The target is an Hpt domain-containing protein from Myxococcales, and the sequence used here may be just one domain of it.

Target sequence: MNVVGYGDERDRARAKLGMLRERFAERLRDRLGELSGLVERAHQEPSAGVLAEAVGAAHRLAGTAGSYGYVEVGEAAAALERSLTRIAGGQDEWEAALGAMSRAREAGP

The site lies on the target's helices. One stretch, from Ala48 to Arg60, offers mostly small or nonpolar side chains before reaching His59 and Arg60. Another, from Glu81 to Gly89, mixes charged residues with Thr85 and Ala88. The binder is a 114-residue nanobody, numbered sequentially along its chain rather than by an antibody scheme. Nothing here has been tested at the bench: the structures and all effects on binding are computed.

Starting design: QVQLVETGGGLVQPGGSLRLSCTASGFTVSDAIMTWYRQAPGKQRELVAVIFGSEGVTNYTDSVRGRFTISRDNTKNMVYLQMNSLKPEDTAVYYCNVLDDDSWGQGTQVTVSS

Predicted complex (target, then binder):
């Protein structure tokens, strides 16, 4: 007989969801740190490679952060992606990019 | 399932031109950040050109800016590298890839020699 009490299954589901959210928060802190480092390097010593990596990191964060409850991080990452892409295309959008990077870090865990 | 096949390399004289092609399958090139890298014998692979996602913004390493053009054809799911005013230092194996993907194809050899 594999019957488990209804309350036990609900409690396990809640605990599992909490663990998944904390694991994402740890990864999000790491990804925000990596992104901030890429943005700083691109600002100090721009290269096509560093800018491409920064855009890619911002893109992935924009696509995932909101689904785990970090909507403001996702929105800031999307704004950062747009600004960094324009910088890669030759436009001076660093004030906007650095502002978006700050908003992402302040909204993160 | 993701596959990228580079073609179009060859032997050209200095000042000549080549167009490299990259055929992509398993994903849509306009959803990705697509790159060309090159690797000369005994050197590390270096970024040559990038084309960003749906907006199609491009960027280049300084040594090829003004001579090379990255482009794409979304209806054929292909990426191109037009290489003009070729120099001996452009001699390398050229690779197409998705940014941050660490698996590489065989590439296509470009040799610029008199």
């Amino acid at each position: 007989m594999n019957v488990v009490g209804y309350g036990d299954e609900r409690d396990r589901a809640r605990a599992k969801l909490g663990m998944l959210r904390e694991r994402f928060a740890e990864r999000l802190r790491d990804r925000l740190g990596e992104l901030s480092g890429l943005v700083e390097r691109a600002h100090q010593e721009p290269s096509a490679g560093v800018l491409a990596e920064a855009v890619g990191a911002a893109h992935r964060l924009a696509g995932t952060a909101g689904s785990y409850g970090y909507v403001e991080v996702g929105e800031a990452a999307a704004a950062l992606e747009r600004s960094l892409t324009r910088i890669a295309g030759g436009q001076d959008e660093w004030e906007a990019a650095l502002g978006a990077m700050s908003r992402a870090r302040e909204a993160g865990p | 399932q993701v596959q990228l096949v580079e073609t179009g390399g060859g032997l050209v004289q200095p000042g000549g031109s080549l167009r490299l092609s990259c055929t992509a399958s398993g994903f849509t090139v306009s959803d990705a950040i697509m790159t060309w890298y090159r690797q000369a014998p005994g050197k590390q692979r270096e970024l040559v050109a990038v084309i960003f996602g749906s907006e199609g913004v491009t960027n280049y390493t300084d040594s090829v800016r003004g001579r090379f053009t990255i482009s794409r054809d979304n209806t054929k799911n292909m990426v191109y590298l037009q290489m003009n005013s070729l120099k001996p230092e452009d001699t390398a194996v050229y690779y197409c890839n998705v940014l941050d993907d660490d698996s590489w194809g065989q590439g296509t050899q470009v040799t610029v020699s008199s």

At the outset, the binder's CDR1 loop places Ile33 against target Val55, and its framework rests Leu47 on target Ala48. In CDR2, Phe52 covers target Ala52, Val55, Thr85 and Ala88, Val57 meets target Thr85, and Asn59 lies against target Ala48 and Ala88. In CDR3, Leu99 contacts target Ala52 and Asp100 forms a salt bridge with target Arg60. Each trial makes one change to the working design, the best found so far, and is compared with it.

## Trial 1: Gly53 to Ser

What happens when the binder's Gly53, in CDR2, becomes Ser?

Result: The change is predicted to boost binding. Glycine has no steady contact with the target, whereas serine just reaches target His59 and Glu81. A small polar group may suit these polar neighbors, and serine may also restrain the loop, since such light contact hardly explains the gain alone. Ser53 enters the working design.

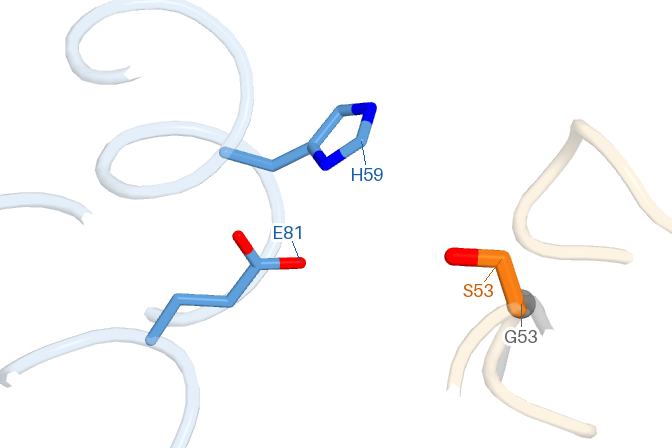
Gly53 to Ser beside target His59 and Glu81, with the old residue in gray, the new side chain in orange and target residues in blue. Dashes in these pictures mark polar contacts in a single prediction; the description keeps to bonds found in a majority of the models.

## Trial 2: Leu99 to Ile

Does it matter if the binder's Leu99, in CDR3, becomes Ile?

Result: Predicted binding is essentially unchanged. Both side chains rest on target Ala52. They are equally large and nonpolar, so the position of the branch seems to matter little against alanine's methyl group. The working design keeps Leu99.

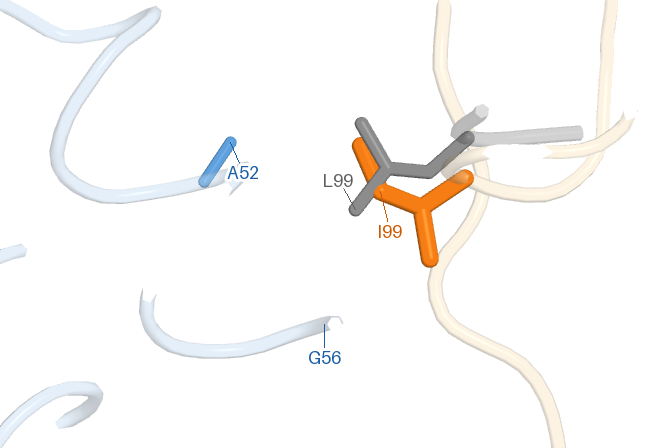
Leu99 to Ile, shown with target Ala52 and Gly56.

## Trial 3: Asn59 to Met

How does the binder fare with Asn59, in CDR2, changed to Met?

Result: Methionine is computed to be strongly unfavorable. Asparagine lies against target Ala48 and Ala88, but the variant has no reliable docked position. Two alanines might seem to invite a nonpolar partner, yet the short polar amide apparently suits this spot better than a long, flexible chain. Asn59 stays.

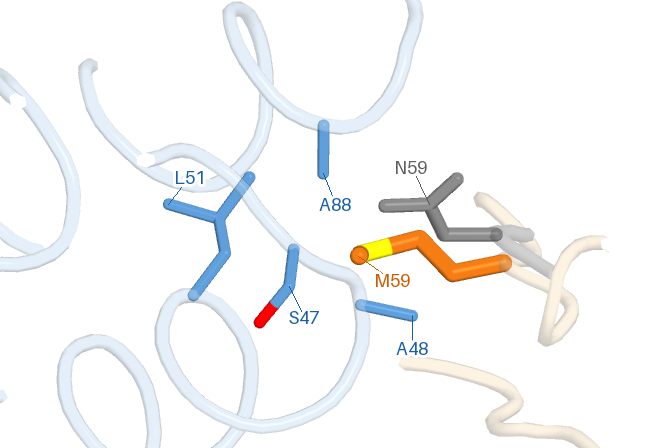
Asn59 to Met, with target Ser47, Ala48, Leu51 and Ala88.

## Trial 4: Glu55 to Tyr

What follows from changing the binder's Glu55, in CDR2, to Tyr?

Result: This change is predicted to diminish binding. In the working design, glutamate forms a salt bridge with target Arg86, while tyrosine finds no lasting contact. Losing the negative charge opposite arginine, with no packing in return, is the likely cost. Glu55 is retained.

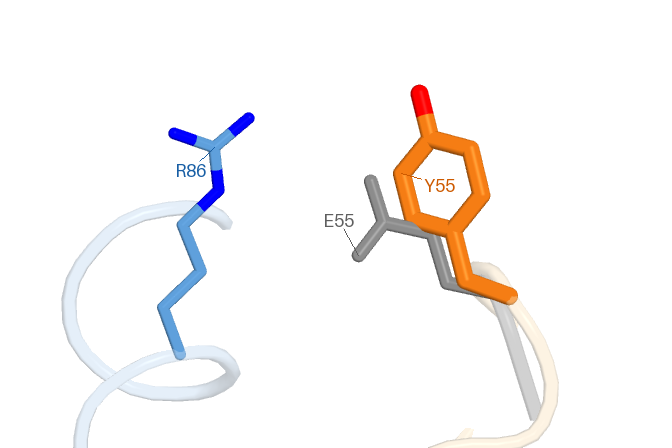
Glu55 to Tyr near target Arg86.

## Trial 5: Phe52 to Ile

What is the effect of changing the binder's Phe52, in CDR2, to Ile?

Result: Isoleucine is predicted to diminish binding sharply. The phenyl ring spans target Ala52, Val55, Thr85 and Ala88, joining both stretches of the site, and without it the model cannot place the binder with confidence. A compact, branched side chain probably cannot cover the same area, however hydrophobic it is. Phe52 remains.

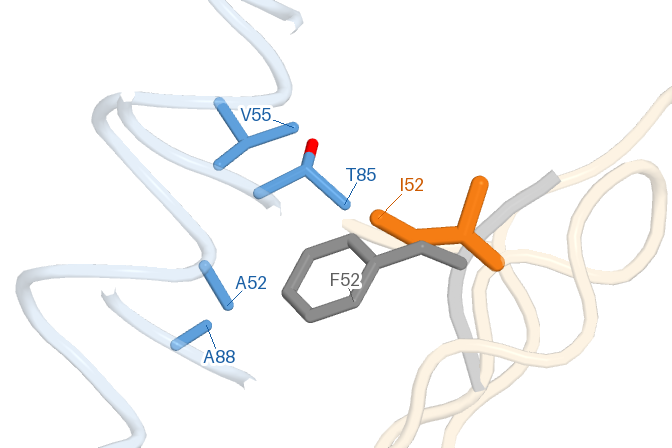
Phe52 to Ile, overlaid on the earlier design's pose, with target Ala52, Val55, Thr85 and Ala88.

## Trial 6: Thr58 to Asn

How does the design respond when the binder's Thr58, in CDR2, becomes Asn?

Result: The swap is computed to be highly unfavorable. Threonine only grazes target Ala88 and Gly89, yet the variant has no dependable binding arrangement. Those faint contacts do not explain so large a loss. Threonine's preference for an extended backbone may help position its neighbors, and Thr58 is kept.

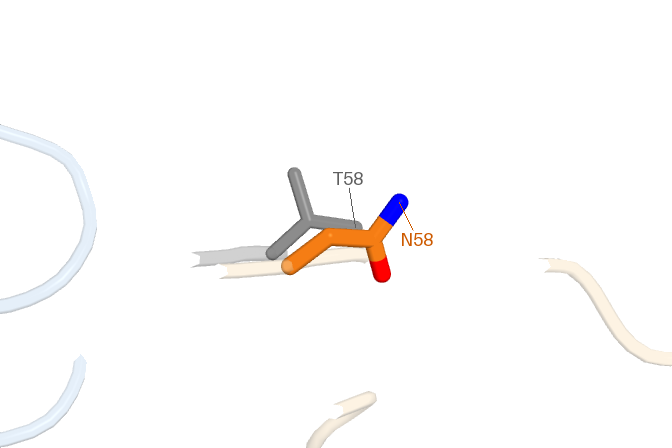
Thr58 to Asn, with no target residue near enough to be drawn.

## Trial 7: Leu99 to Tyr

What happens if the binder's Leu99 becomes Tyr?

Result: A large drop in binding is predicted. Leucine sits against target Ala52, while the tyrosine variant cannot be docked convincingly. Since isoleucine is tolerated here, the position seems to accept a medium aliphatic group but not a longer, rigid ring with a polar tip. Leu99 stays.

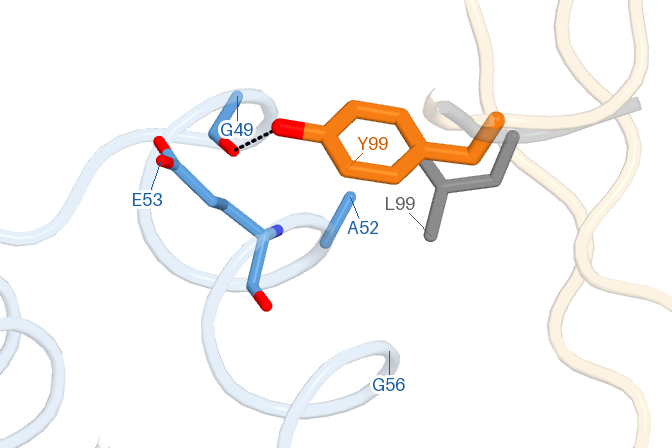
Leu99 to Tyr, with target Gly49, Ala52, Glu53 and Gly56.

## Trial 8: Asn59 to His

How does changing the binder's Asn59 to His affect the design?

Result: Histidine is predicted to diminish binding greatly. Asparagine's fit against target Ala48 and Ala88 gives way to an uncertain placement of the whole binder. Histidine can also donate and accept hydrogen bonds, so polarity alone appears insufficient, and its ring may be the wrong size or shape. Asn59 is retained.

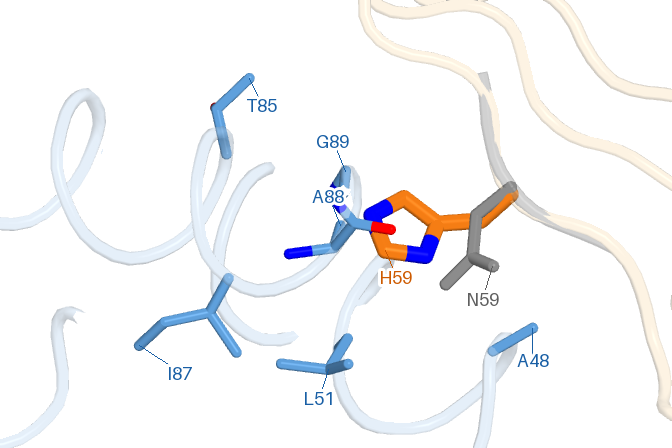
Asn59 to His, laid onto the earlier design's pose, with target Ala48, Leu51, Thr85, Ile87, Ala88 and Gly89.

## Trial 9: Ile33 to Ala

What comes of changing the binder's Ile33, in CDR1, to Ala?

Result: The computed effect is very unfavorable. In the working design isoleucine only brushes target Val55 and Gly56, but with alanine no trustworthy complex emerges. The loss exceeds what those contacts suggest. Isoleucine may fill space that supports the surrounding binder residues, and it stays in place.

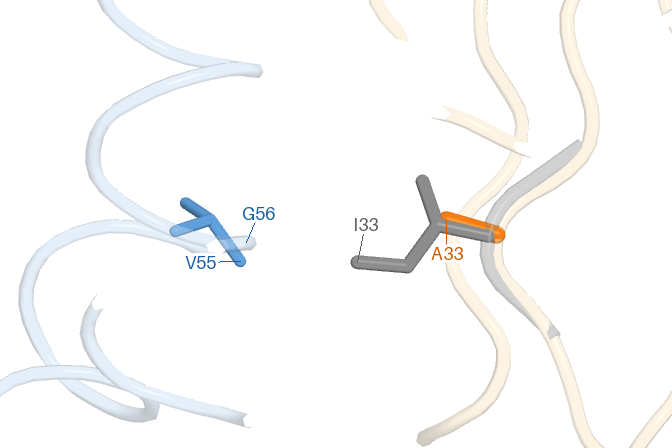
Ile33 to Ala, superimposed on the earlier design's pose, with target Val55 and Gly56.

## Trial 10: Ile33 to Trp

And if the binder's Ile33 becomes Trp?

Result: Tryptophan is predicted to diminish binding severely. The light contact with target Val55 and Gly56 is replaced by no well-defined docking at all. The broad indole may crowd the helix face, so with alanine also disfavored, this position seems to need a particular fit. The working design keeps Ile33.

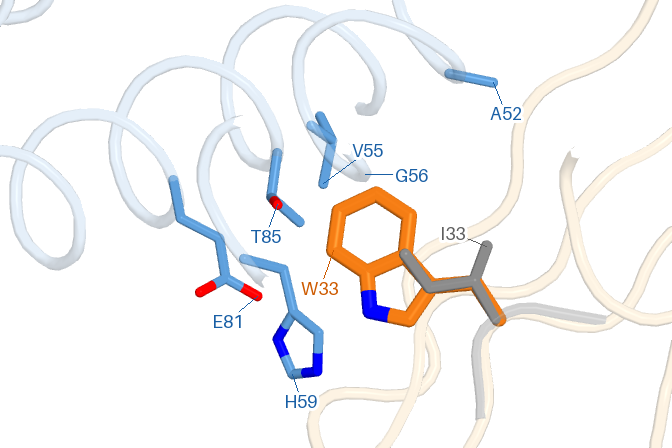
Ile33 to Trp, laid onto the earlier design's pose, with target Ala52, Val55, Gly56, His59, Glu81 and Thr85.

## Trial 11: Ile33 to Met

What does changing the binder's Ile33 to Met do?

Result: This is computed to be deeply unfavorable. Isoleucine's slight touch on target Val55 and Gly56 again gives way to an unreliable model of the complex. Methionine is nonpolar and similar in volume, which suggests that isoleucine's stiff, branched shape matters as well as its size. Ile33 remains.

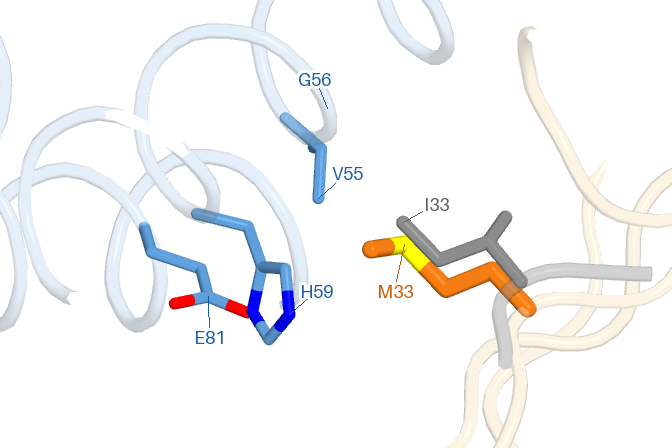
Ile33 to Met, with target Val55, Gly56, His59 and Glu81.

## Trial 12: Phe52 to Tyr

How does the binder fare when its Phe52 becomes Tyr?

Result: Tyrosine is predicted to boost binding. It covers the same target residues as phenylalanine: Ala52, Val55, Thr85 and Ala88. The ring is preserved and a hydroxyl added, which may offer a polar interaction or a snugger fit, though the unchanged contacts do not settle the reason. Tyr52 joins Ser53 in the working design.

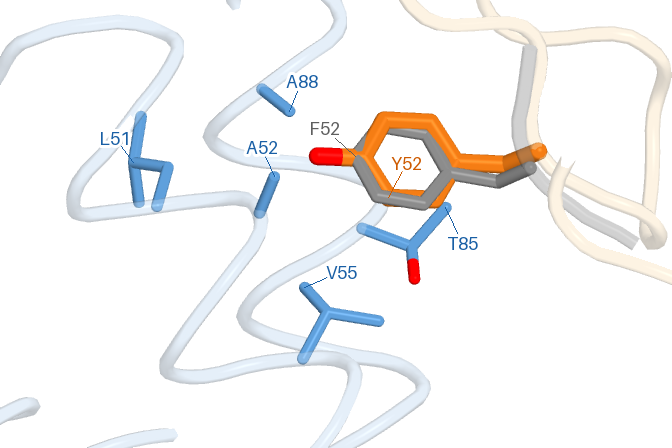
Phe52 to Tyr, with target Leu51, Ala52, Val55, Thr85 and Ala88.

## Trial 13: Asn59 to Pro

What follows when the binder's Asn59 becomes Pro?

Result: Predicted binding is much diminished. In the current working design, asparagine both lies against target Ala48 and Ala88 and hydrogen-bonds to the backbone of Ala88. Proline loses that bond and scarcely reaches either alanine, and its ring may also strain the binder's backbone. New contacts, binder Val57 with target Gly89 and binder Leu99 with target Gly56, do not compensate. Asn59 stays.

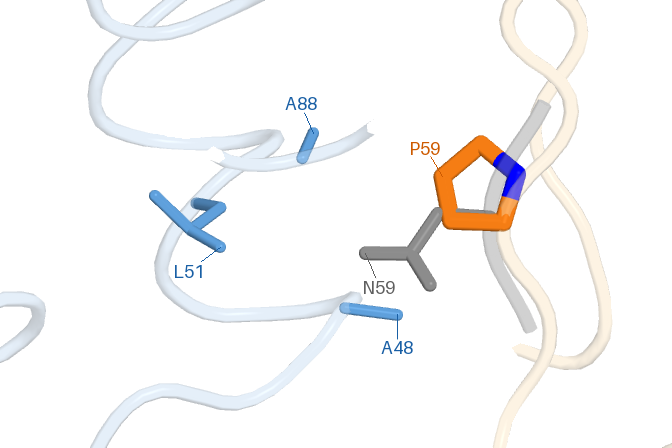
Asn59 to Pro, with target Ala48, Leu51 and Ala88.

## Trial 14: Tyr52 to Leu

What is the effect of changing the binder's Tyr52 to Leu?

Result: Leucine is computed to be strongly unfavorable. Tyrosine lies across target Ala52, Val55, Thr85 and Ala88, whereas the variant's position on the target is uncertain. As with isoleucine, an aliphatic group appears to be a poor substitute for a broad, flat ring. Tyr52 is kept.

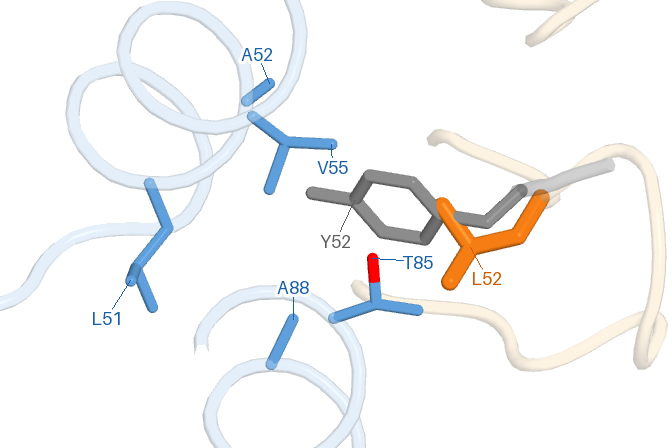
Tyr52 to Leu, overlaid on the earlier design's pose, with target Leu51, Ala52, Val55, Thr85 and Ala88.

## Trial 15: Asn59 to Trp

What happens with the binder's Asn59 changed to Trp?

Result: The change is predicted to diminish binding steeply. Asparagine packs against target Ala48 and Ala88 and bonds to the latter's backbone, but the tryptophan variant yields no credible docking. Its large ring probably cannot reproduce the amide's close fit and bonding geometry. Asn59 remains.

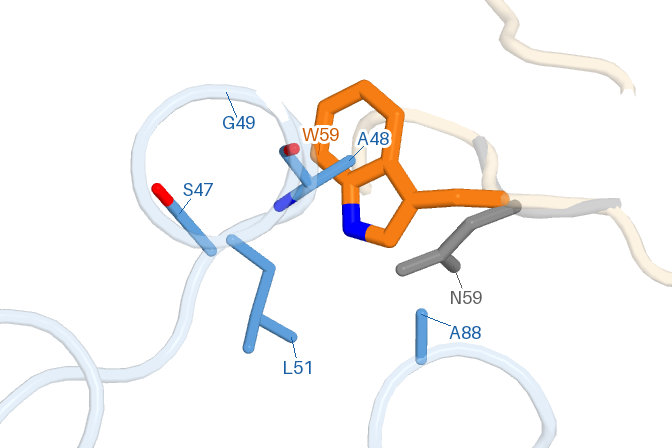
Asn59 to Trp, laid onto the earlier design's pose, with target Ser47, Ala48, Gly49, Leu51 and Ala88.

## Trial 16: Tyr52 to Ser

How does the design respond if the binder's Tyr52 becomes Ser?

Result: Serine is computed to be highly unfavorable. Without the ring over target Ala52, Val55, Thr85 and Ala88, the binder can no longer be placed reliably. Serine retains a hydroxyl, but on a side chain presumably too short to fill the space or reach as far. Tyr52 stays.

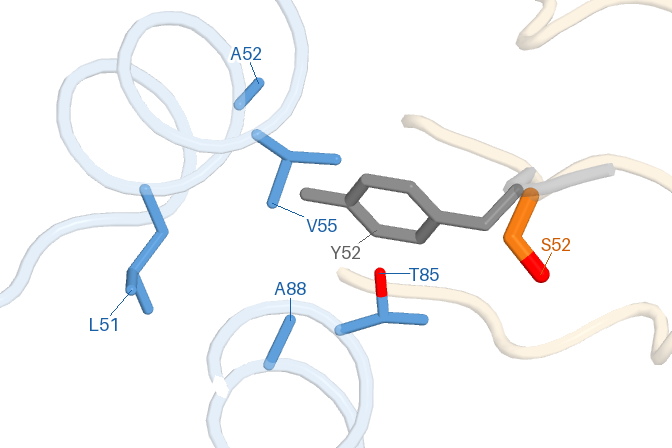
Tyr52 to Ser, superimposed on the earlier design's pose, with target Leu51, Ala52, Val55, Thr85 and Ala88.

## Trial 17: Tyr52 to Arg

What comes of changing the binder's Tyr52 to Arg?

Result: Arginine is predicted to diminish binding drastically. Tyrosine's packing on target Ala52, Val55, Thr85 and Ala88 has no dependable counterpart in the variant. Arginine has length and a flat tip, but its charge and flexibility probably suit this largely nonpolar patch poorly. The working design retains Tyr52.

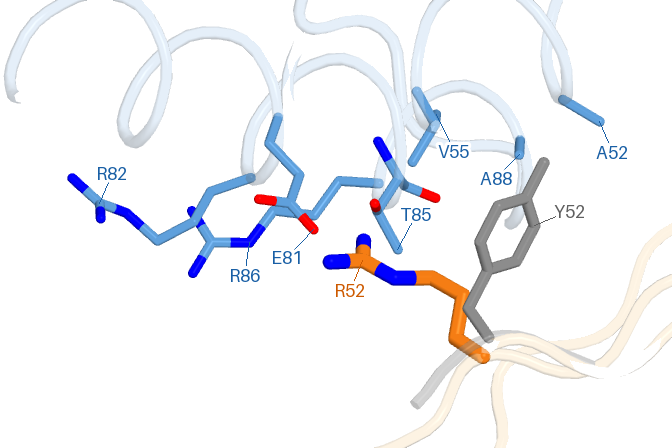
Tyr52 to Arg, laid onto the earlier design's pose, with target Ala52, Val55, Glu81, Arg82, Thr85, Arg86 and Ala88.

## Trial 18: Ser54 to Val

What happens when the binder's Ser54, in CDR2, becomes Val?

Result: Valine is computed to be favorable. Serine only skims target Thr85, while valine nestles against target Glu81, Arg82 and Thr85, and binder Ile33 gains contact with target His59. Charged residues have nonpolar carbon stems, which, along with threonine's methyl group, plausibly provide a seat for valine. Val54 is carried forward.

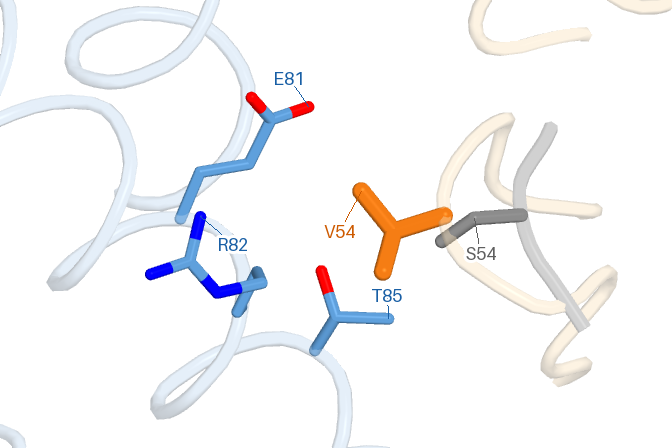
Ser54 to Val, with target Glu81, Arg82 and Thr85.

## Trial 19: Asn59 to Val

How does the binder fare with its Asn59 changed to Val?

Result: The change is predicted to diminish binding greatly. Valine still packs against target Ala48 and Ala88, but the hydrogen bond to the Ala88 backbone is gone. A new backbone hydrogen bond between binder Asp31 and target His59 does not make up the difference. Packing alone seems insufficient here, and Asn59 is kept.

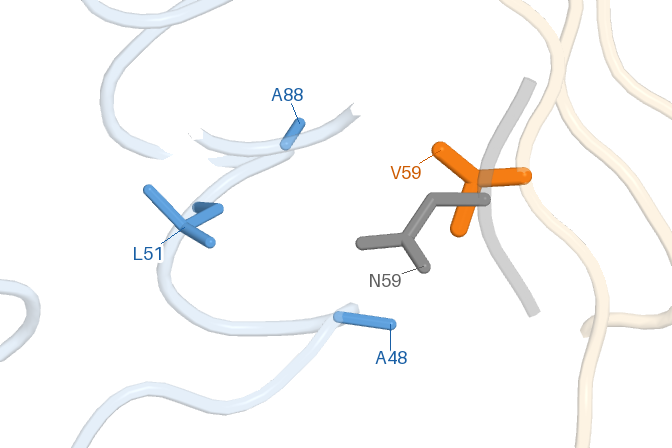
Asn59 to Val, with target Ala48, Leu51 and Ala88.

## The best design

The best design overall comes from trial 18 and carries three changes, all in CDR2: Phe52 to Tyr, Gly53 to Ser and Ser54 to Val. It is predicted to bind far better than the start, and its interface is modelled with confidence.

Final design: QVQLVETGGGLVQPGGSLRLSCTASGFTVSDAIMTWYRQAPGKQRELVAVIYSVEGVTNYTDSVRGRFTISRDNTKNMVYLQMNSLKPEDTAVYYCNVLDDDSWGQGTQVTVSS

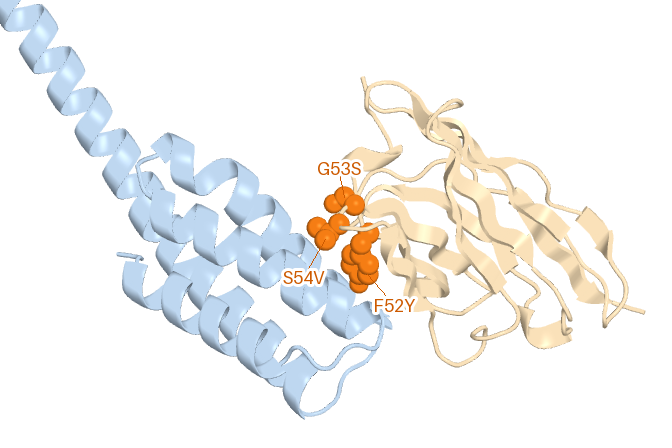
The whole final complex, with the target in pale blue, the binder in pale orange and the side chains that differ from the start as orange spheres.

## What this target wants

The predictions favor an interface built around CDR2, with an aromatic ring at binder position 52 covering target Ala52, Val55, Thr85 and Ala88. Tyrosine does best, and in the final model it also hydrogen-bonds to the backbone of target Ala52. The aliphatic, small and charged replacements tried there all fare badly. At binder position 59 they favor asparagine, apparently for its compact shape and its bond to the backbone of target Ala88, over Met, His, Pro, Trp and Val.

Around these anchors, the models prefer serine to glycine at binder position 53, and valine to serine at 54, where it rests on target Glu81, Arg82 and Thr85. Binder position 99 takes Leu or Ile against target Ala52, but not Tyr. A negative charge at binder position 55 suits target Arg86. The binder's Asp100 likewise pairs with target Arg60, and its Leu47 and Val57 add packing, though these three are never varied.

Finally, the predictions argue against treating light contact as freedom to substitute. The binder's Ile33 and Thr58 hardly touch the target when they are changed, yet every replacement tried is computed to be strongly unfavorable.